# Tuning a nanobody against a Thalassotalea STAS/SEC14 protein

The target is a STAS/SEC14 domain-containing protein from Thalassotalea, or possibly one domain of it.

Target sequence: MLYRLSFGYIKKLSENTAEVIVNNNVTFTLEMVEEYETFLQQHYSNKLGILVNKINRYTYTPEAQLCIGSLSNIAAFAIVHYHPFDAKQTNILAHARSVDKLNMKTFDGYQLGRECALNWLKLELQNCHS

Starting nanobody, numbered sequentially rather than by an antibody scheme: QVKLEESGGGLVQAGGSLRLSCAASGSISGVSRRGWFRQAPGKEREFVADIRLSDDGTYYADSVKGRFTIYRDNYKNTVYLQMNSLKPEDTAVYYCNALKLELKEVYWGQGTQVTVSS

Predicted structure:
Amino acid sequence: MLYRLSFGYIKKLSENTAEVIVNNNVTFTLEMVEEYETFLQQHYSNKLGILVNKINRYTYTPEAQLCIGSLSNIAAFAIVHYHPFDAKQTNILAHARSVDKLNMKTFDGYQLGRECALNWLKLELQNCHS
Amino acid sequence: QVKLEESGGGLVQAGGSLRLSCAASGSISGVSRRGWFRQAPGKEREFVADIRLSDDGTYYADSVKGRFTIYRDNYKNTVYLQMNSLKPEDTAVYYCNALKLELKEVYWGQGTQVTVSS
């Protein structure tokens, strides 16, 4: 099931997995972080795996860098890249959040990255809450 | 209402050192992290360093690791950035921040200019 938000779309892939697609040229703001988290809290009650599918080019404000992915029930983020720009943006976020030790892993979208990302999320969800 | 004031910026030659200070006042209860970003002309504001207040865990951008040190004074509500071995690439306005993560509130100082001449 696909849900339209201000910044793009969230696809509910399962009871514990969501795919996030941000629109091209969006600057992801703290307000969008709040919208994103409100959506996740309303649609998911258990441990959650997030597939961030970077099919479009977008950036984060410094405030969004500091705050995104803070929900305690998010067990893992799988980030699928299609462009060196995506890798750069993910590294920027990872450095700003290194103190939080977010469980993030990157995947090359041109080498079956989306499929590998979903498989990795399944494993991470098995390792967390029973 | 967290107020942040940066100080300690200035002009320094390459290889030199500066110490930035960021004093916090106002309703500082619930601040979970303090840190520094910087912005060079024509560039986006980028992460530099962060300190987690619960355990003093520190983290650095790759470009400054080993040269910069973030630390705090518990009694003065002040966070410091010691910047050693400065390079012209470190030239930027440095902004301190305070994060109240539960409230999704980020507070910024006014910025302090650091200029590193070759």
């Amino acid at each position: 099931m696909l849900y339209r938000l201000s910044f793009g779309y969230i696809k509910k892939l399962s009871e514990n997995t969501a795919e996030v697609i941000v629109n091209n040229n969006v600057t992801f703001t703290l307000e969008m972080v709040e919208e994103y988290e409100t959506f996740l809290q309303q649609h998911y009650s258990n441990k959650l795996g997030i597939l961030v599918n970077k099919i479009n080019r977008y950036t984060y404000t410094p405030e969004a860098q500091l705050c995104i992915g803070s929900l305690s029930n998010i067990a893992a983020f799988a980030i699928v890249h299609y462009h060196p720009f995506d890798a750069k943006q993910t590294n920027i976020l990872a450095h700003a959040r290194s103190v939080d030790k977010l469980n993030m892993k990157t995947f090359d979208g041109y080498q079956l990255g989306r499929e590998c990302a979903l498989n990795w999320l399944k494993l991470e969800l098995q390792n967390c809450h029973s | 209402q967290v107020k942040l004031e940066e100080s300690g910026g200035g002009l320094v030659q390459a290889g030199g050192s500066l110490r930035l200070s960021c004093a916090a006042s106002g309703s500082i209860s619930g601040v979970s992290r303090r840190g520094w970003f910087r912005q060079a002309p024509g560039k986006e504001r980028e992460f530099v360093a962060d300190i987690r207040l619960s355990d003093d865990g520190t983290y650095y951008a790759d470009s400054v690791k080993g040269r910069f040190t973030i630390y705090r004074d518990n009694y003065k509500n002040t966070v410091y950035l010691q910047m050693n071995s400065l390079k012209p690439e470190d030239t930027a306005v440095y902004y301190c921040n305070a994060l109240k993560l539960e409230l999704k509130e980020v507070y910024w100082g006014q910025g302090t200019q650091v200029t590193v001449s070759s």

Every structure and binding outcome described here comes from computation, not from experiment.

## 1. R to L at position 52

The first step changes R to L at position 52, in the nanobody's CDR2 loop, and the modelled interaction gets much weaker. R52 rests against target V99 and forms a hydrogen bond to its backbone, which a leucine side chain cannot do. That loss may be the cause, but the variant has no reliable modelled placement on the target, so its new contacts are unknown. The starting sequence remains the working design.

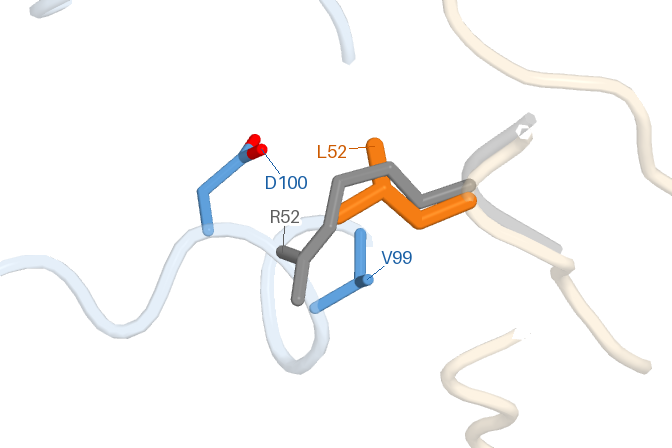
R to L at position 52 beside target V99 and D100, with the old side chain in gray, the new one in orange and target residues in blue. Here and below, any dashes link polar atoms that lie close in one sampled model; the text goes by what most predictions agree on, which may be fewer bonds.

## 2. D to E at position 50

Changing D to E at position 50, also in CDR2, leaves predicted binding about the same. D50 only grazes target L66, A96 and V99. Glutamate carries the same charge on a side chain one carbon longer, and it makes fuller contact with V99. A carboxylate probably has little to gain from a nonpolar valine, and the working design keeps D50.

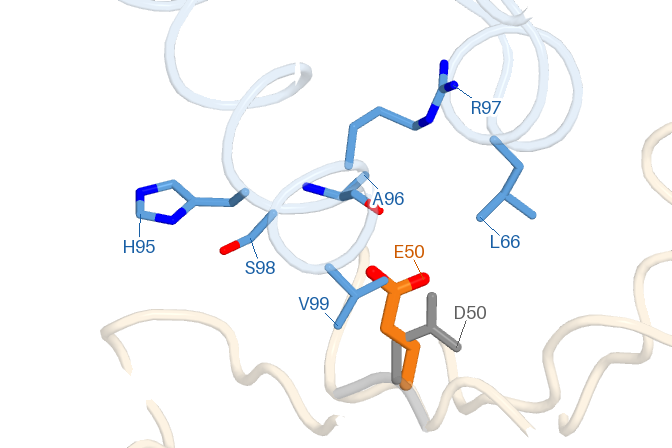
D to E at position 50, with target L66 and the stretch from H95 to V99.

## 3. N to G at position 97

With N to G at position 97, at the start of CDR3, the nanobody is predicted to bind more weakly. N97 brushes target L66, whereas glycine has no side chain and makes no consistent contact. Nanobody R33 gains a hydrogen bond to the backbone of target A96, but this does not make up the difference. Empty space beside L66 may be the cost, and the change is dropped.

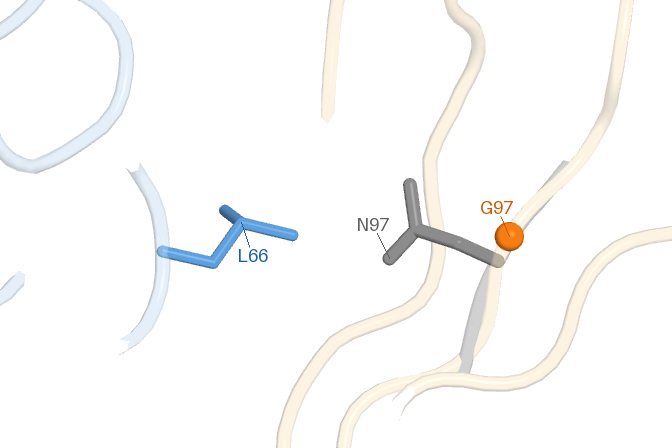
N to G at position 97, next to target L66.

## 4. R to S at position 33

In CDR1, R to S at position 33 has essentially no predicted effect. R33 lies against target V99 and forms a salt bridge with D100, but it also sits near the positive charge of target R97. Serine gives up all of these, attractive and repulsive alike.

The surroundings shift too. Nanobody L99 meets target L66 and nanobody K104 meets target L30, while nanobody R52 loses its backbone hydrogen bond and comes close to target R97. The gains and losses may roughly cancel. R33 stays.

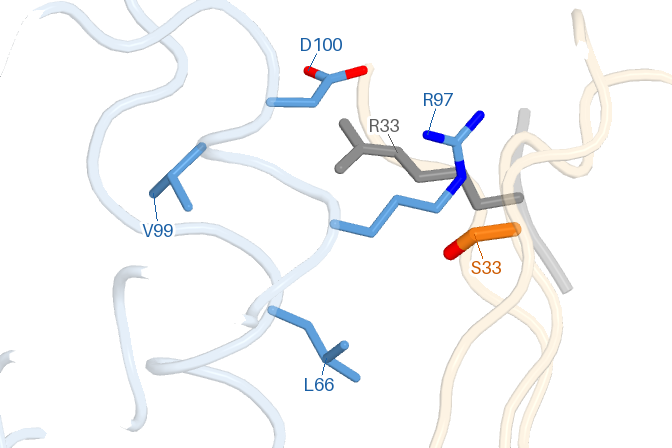
R to S at position 33, among target L66, R97, V99 and D100.

## 5. N to F at position 97

This step changes N to F at position 97, and the modelled interaction gets stronger. Where asparagine only skims target L66, the phenylalanine ring settles against it. A large nonpolar side chain suits a leucine because together they shield greasy surface from water.

Nanobody R33 also gains a hydrogen bond to the backbone of target A96. The same bond appears in the glycine variant, so the ring is the likelier source of the benefit. F97 joins the working design.

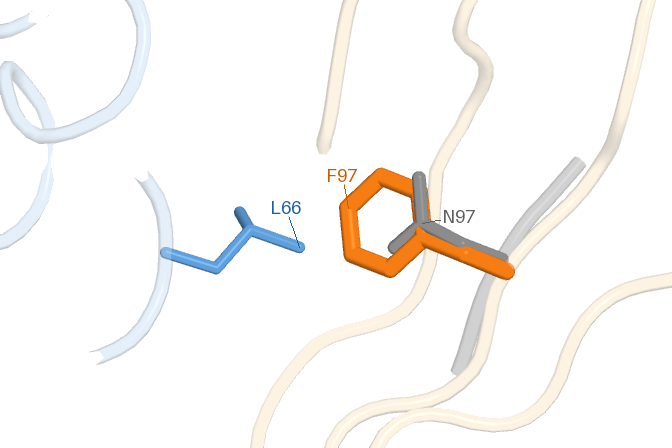
N to F at position 97, beside target L66.

## 6. F to E at position 97

The predicted effect of F to E at position 97 is strongly negative. The ring's close fit with target L66 dwindles to a glancing contact. Glutamate is fairly long, but its charged end prefers water or a polar partner, and a leucine side chain offers neither. The position appears to need nonpolar character as well as reach, so F97 is retained.

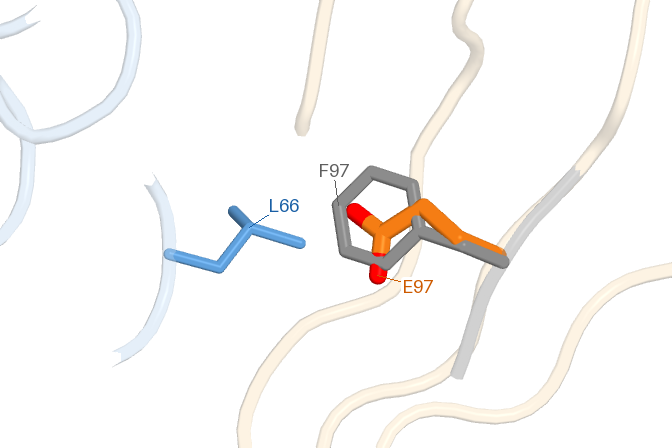
F to E at position 97, shown with target L66.

## 7. L to A at position 99

Further along CDR3, L to A at position 99 weakens the modelled interaction. L99 touches target L66 and C67 only lightly, and alanine loses even that. Nearby, nanobody L101 also comes away from target S70. This suggests that L99 helps hold the loop in place despite its modest direct contact. The working design keeps the leucine.

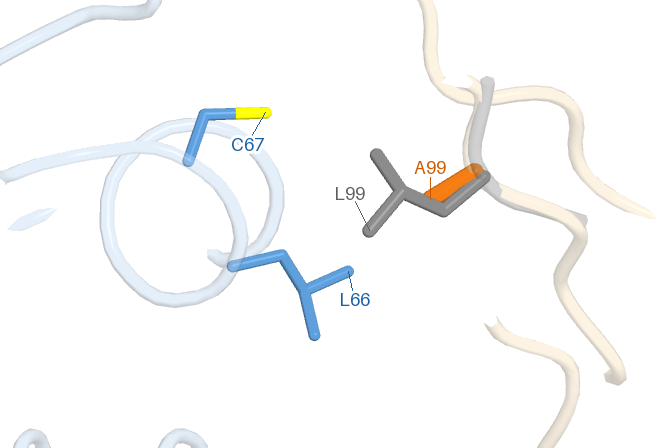
L to A at position 99, near target L66 and C67.

## 8. F to S at position 97

After a change of F to S at position 97, the design is predicted to bind far more weakly. Small, polar serine has no lasting contact with the target, so the fit against L66 is gone. In addition, nanobody K104 leaves target E34, and nanobody R52 ends up near the like charge of target K101. Together with the glycine and glutamate results, this points to the value of a bulky hydrophobic group here. F97 stays.

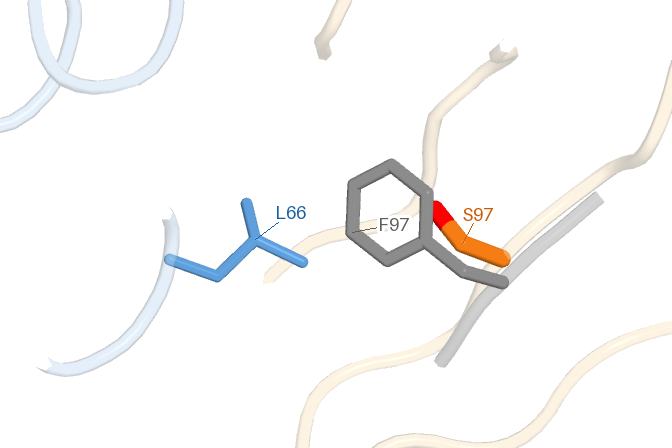
F to S at position 97, alongside target L66.

## 9. R to A at position 52

Changing R to A at position 52 has a large negative predicted effect. Alanine keeps just a trace of the contact with target V99, and its methyl group cannot hydrogen-bond to that residue's backbone. Nanobody K104 also loses its contact with target E34. Arginine's combination of length and a hydrogen-bonding tip seems to matter, and the change is discarded.

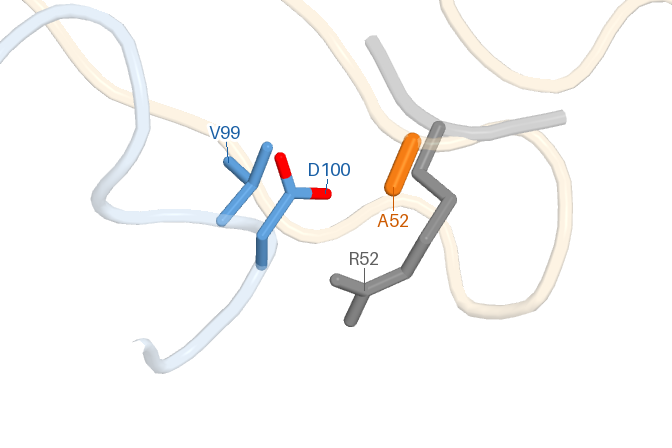
R to A at position 52, with target V99 and D100.

## 10. V to L at position 106

Near the end of CDR3, V to L at position 106 makes the modelled interaction much weaker. V106 nestles against target E63 and L66. The leucine variant yields no trustworthy bound arrangement, so there are no new contacts to explain the result. One possibility is that the longer, differently branched side chain does not fit the available space. V106 is kept.

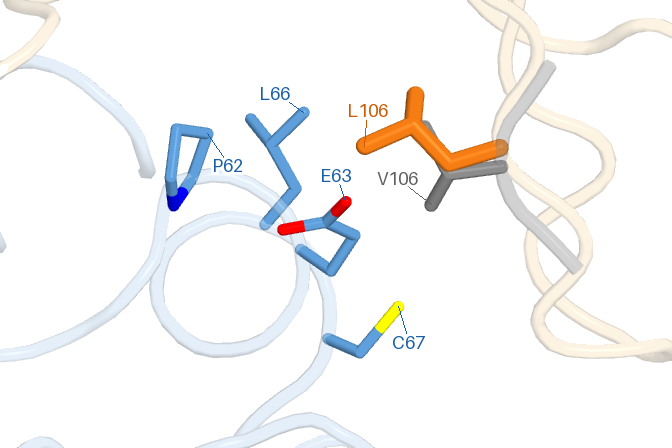
V to L at position 106, facing target P62, E63, L66 and C67.

## 11. L to Y at position 101

The next change is L to Y at position 101, in CDR3, and its predicted effect is negative. Leucine sits against target C67 and S70. Tyrosine takes different partners, forming a hydrogen bond to target R97 and leaning on target D100, while nanobody K104 loses touch with target E34. The new polar contact apparently does not repay the loss of the original fit, so L101 remains.

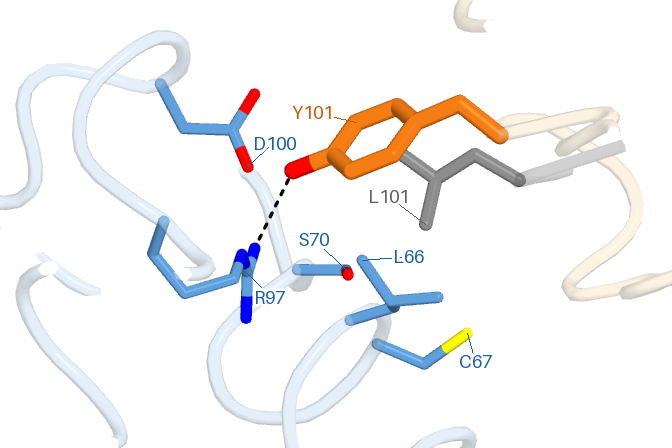
L to Y at position 101, with target L66, C67, S70, R97 and D100.

## 12. K to R at position 104

With K to R at position 104, also in CDR3, the nanobody is predicted to bind more tightly. Lysine lies along target E34 and C67 and forms a salt bridge with E37. Arginine keeps the salt bridge and, in this model, rests against E37 itself in place of the other residues.

Arginine's flat guanidinium group can donate hydrogen bonds in a geometry well suited to a carboxylate. Since the charge is unchanged, a better pairing with E37 is a plausible explanation. R104 is carried forward with F97.

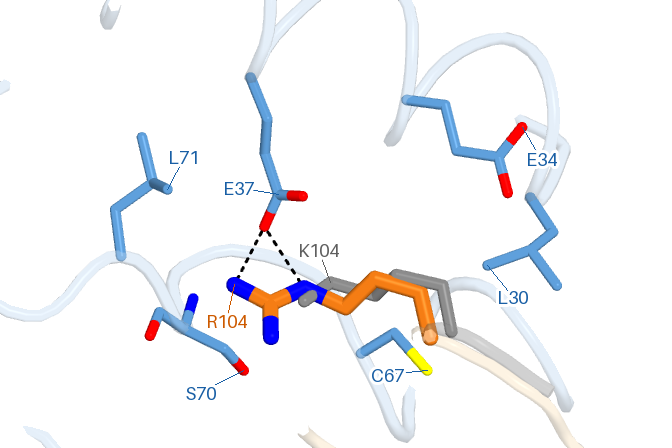
K to R at position 104, surrounded by target residues including E34, E37 and C67.

## 13. L to F at position 99

The modelled interaction gets much weaker with L to F at position 99. The ring makes fuller contact with target L66 and C67 than leucine does. Elsewhere, nanobody R33 presses against target D100, and nanobody D50 against target V99.

However, nanobody L101 loses target S70, and nanobody R52 approaches the positive charge of target K101. Both alanine and phenylalanine at position 99 disrupt the S70 contact, which suggests that leucine's intermediate size best supports the loop. L99 stays in the working design.

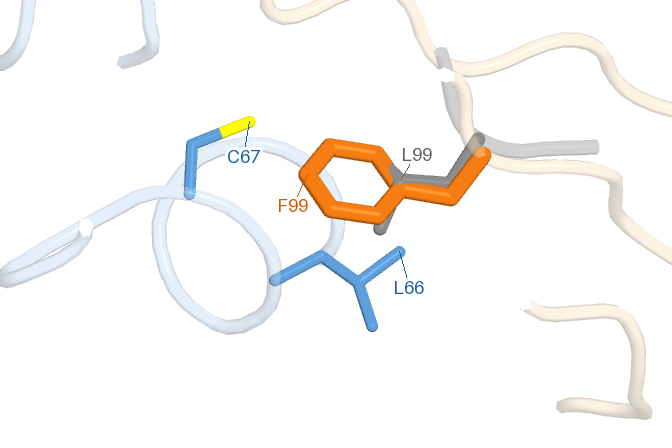
L to F at position 99, beside target L66 and C67.

## 14. R to L at position 52

This step repeats R to L at position 52, now with F97 and R104 present, and the predicted effect is strongly negative. This time the model is informative: leucine still lies against target V99, but the hydrogen bond to its backbone is missing. Nonpolar contact alone seems insufficient, a reading that also fits the alanine result. R52 is retained.

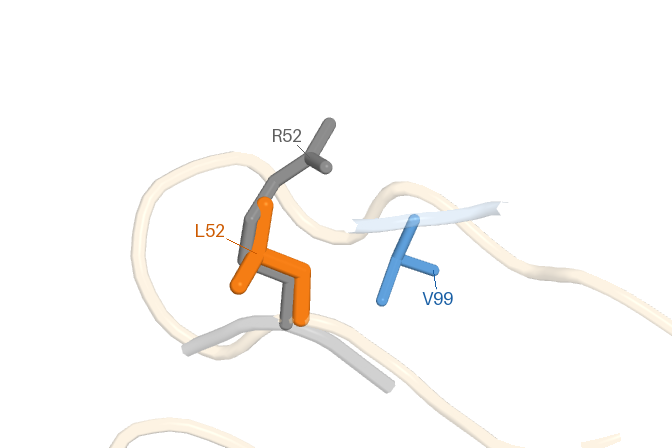
R to L at position 52, next to target V99.

## 15. R to L at position 33

Changing R to L at position 33 gives a design that is predicted to bind far more weakly. In the working design, R33 hydrogen-bonds to the backbone of target A96, contacts V99 and forms a salt bridge with D100, although it remains near target R97. Leucine makes only faint contact with target L66 and A96.

Losing arginine cannot be the whole explanation, because serine is tolerated in step 4. That earlier design has no A96 bond to lose, and the serine variant gains contacts elsewhere, so both the background and the replacement may matter. R33 is kept.

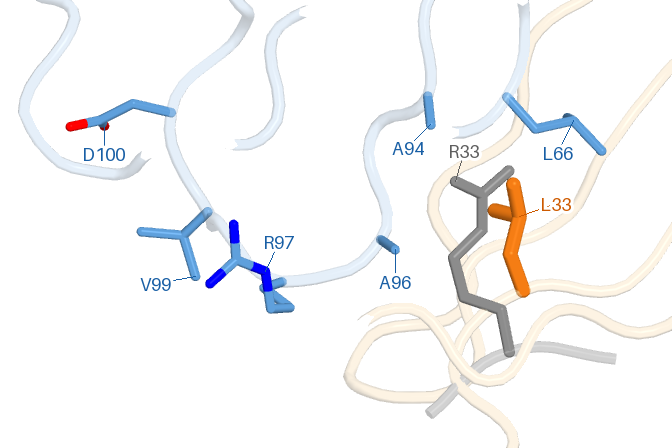
R to L at position 33, with target residues including L66, A96, V99 and D100.

## 16. Y to G at position 59

In CDR2, Y to G at position 59 has a positive predicted effect. Tyrosine lies against target S98 and V99, whereas glycine retains only a slight touch on S98. The contacts do not explain the improvement. Removing the ring might relieve crowding, or glycine might let the backbone adjust, but both ideas are speculative. G59 enters the working design.

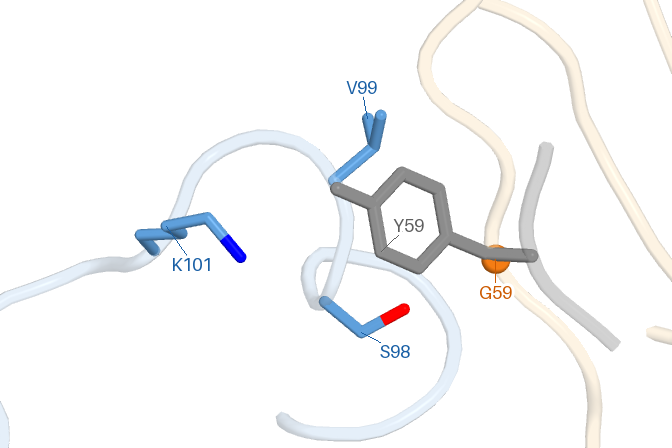
Y to G at position 59, near target S98, V99 and K101.

## 17. R to N at position 104

With R to N at position 104, the modelled interaction gets far weaker. In the current working design, R104 forms its salt bridge with target E37 and also contacts C67. Asparagine keeps the C67 contact and hydrogen-bonds to E37, but it is shorter and uncharged. Because the partners stay the same, the missing charge attraction is the likely cause. R104 remains.

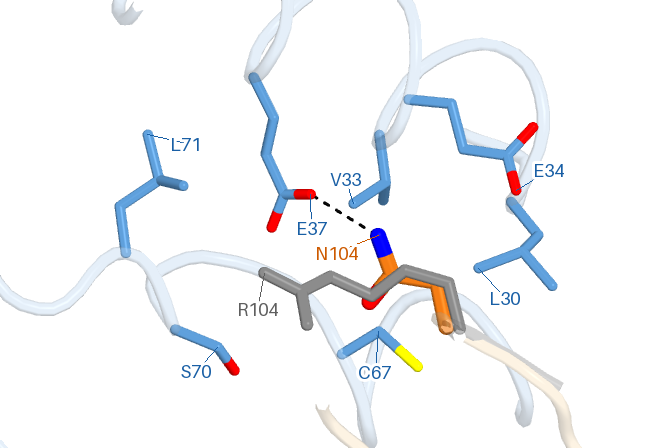
R to N at position 104, among target residues including E34, E37 and C67.

## 18. G to T at position 57

Predicted binding hardly moves with G to T at position 57, in CDR2. Glycine just reaches target V99, and threonine adds a side chain that sits against it. As in step 2, extra contact with this valine brings no clear benefit. The working design keeps G57.

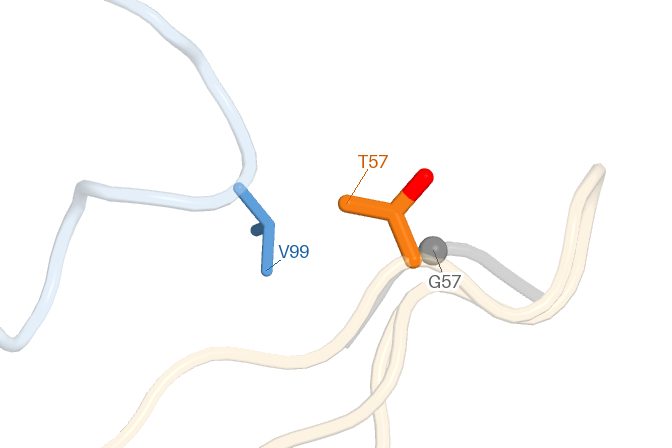
G to T at position 57, beside target V99.

## The resulting design

The best design overall is the one reached in step 16. It carries Y to G at position 59, N to F at position 97 and K to R at position 104. It is predicted to bind far more tightly than the starting nanobody, and its interface is modelled with confidence.

Final sequence: QVKLEESGGGLVQAGGSLRLSCAASGSISGVSRRGWFRQAPGKEREFVADIRLSDDGTGYADSVKGRFTIYRDNYKNTVYLQMNSLKPEDTAVYYCFALKLELREVYWGQGTQVTVSS

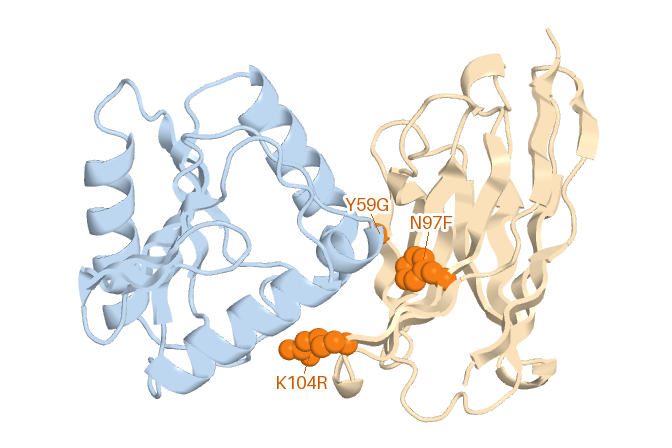
The whole final complex, with the target in pale blue, the nanobody in pale orange and the side chains that differ from the start as orange spheres.

## What this target wants from a binder

The predictions favor well-fitted nonpolar side chains around target L66 and C67. On the nanobody, that means phenylalanine at 97, leucines at 99 and 101, and a compact valine at 106. Small or polar residues at 97 fare worse, as do alanine at 99 and the larger replacements tried at 99, 101 and 106.

Around that patch, the models favor arginines with specific polar partners. Position 104 does best with a positive charge for target E37, with arginine ahead of lysine. R52 supplies a hydrogen bond to the backbone of target V99, and R33 engages target A96 and D100. Leucine is one to avoid at both 33 and 52, as is alanine at 52, although serine at 33 is tolerated in the starting design.

The nanobody framework completes the modelled interface: F37, R45 and W108 gather around target P62, while F47 and D62 meet target H95. None of these is changed in any step, so their preferences are untested.

Finally, the predictions do not reward contact for its own sake. Reaching further toward target V99 from nanobody position 50 or 57 makes little difference, and at position 59 they favor glycine over a bulky tyrosine.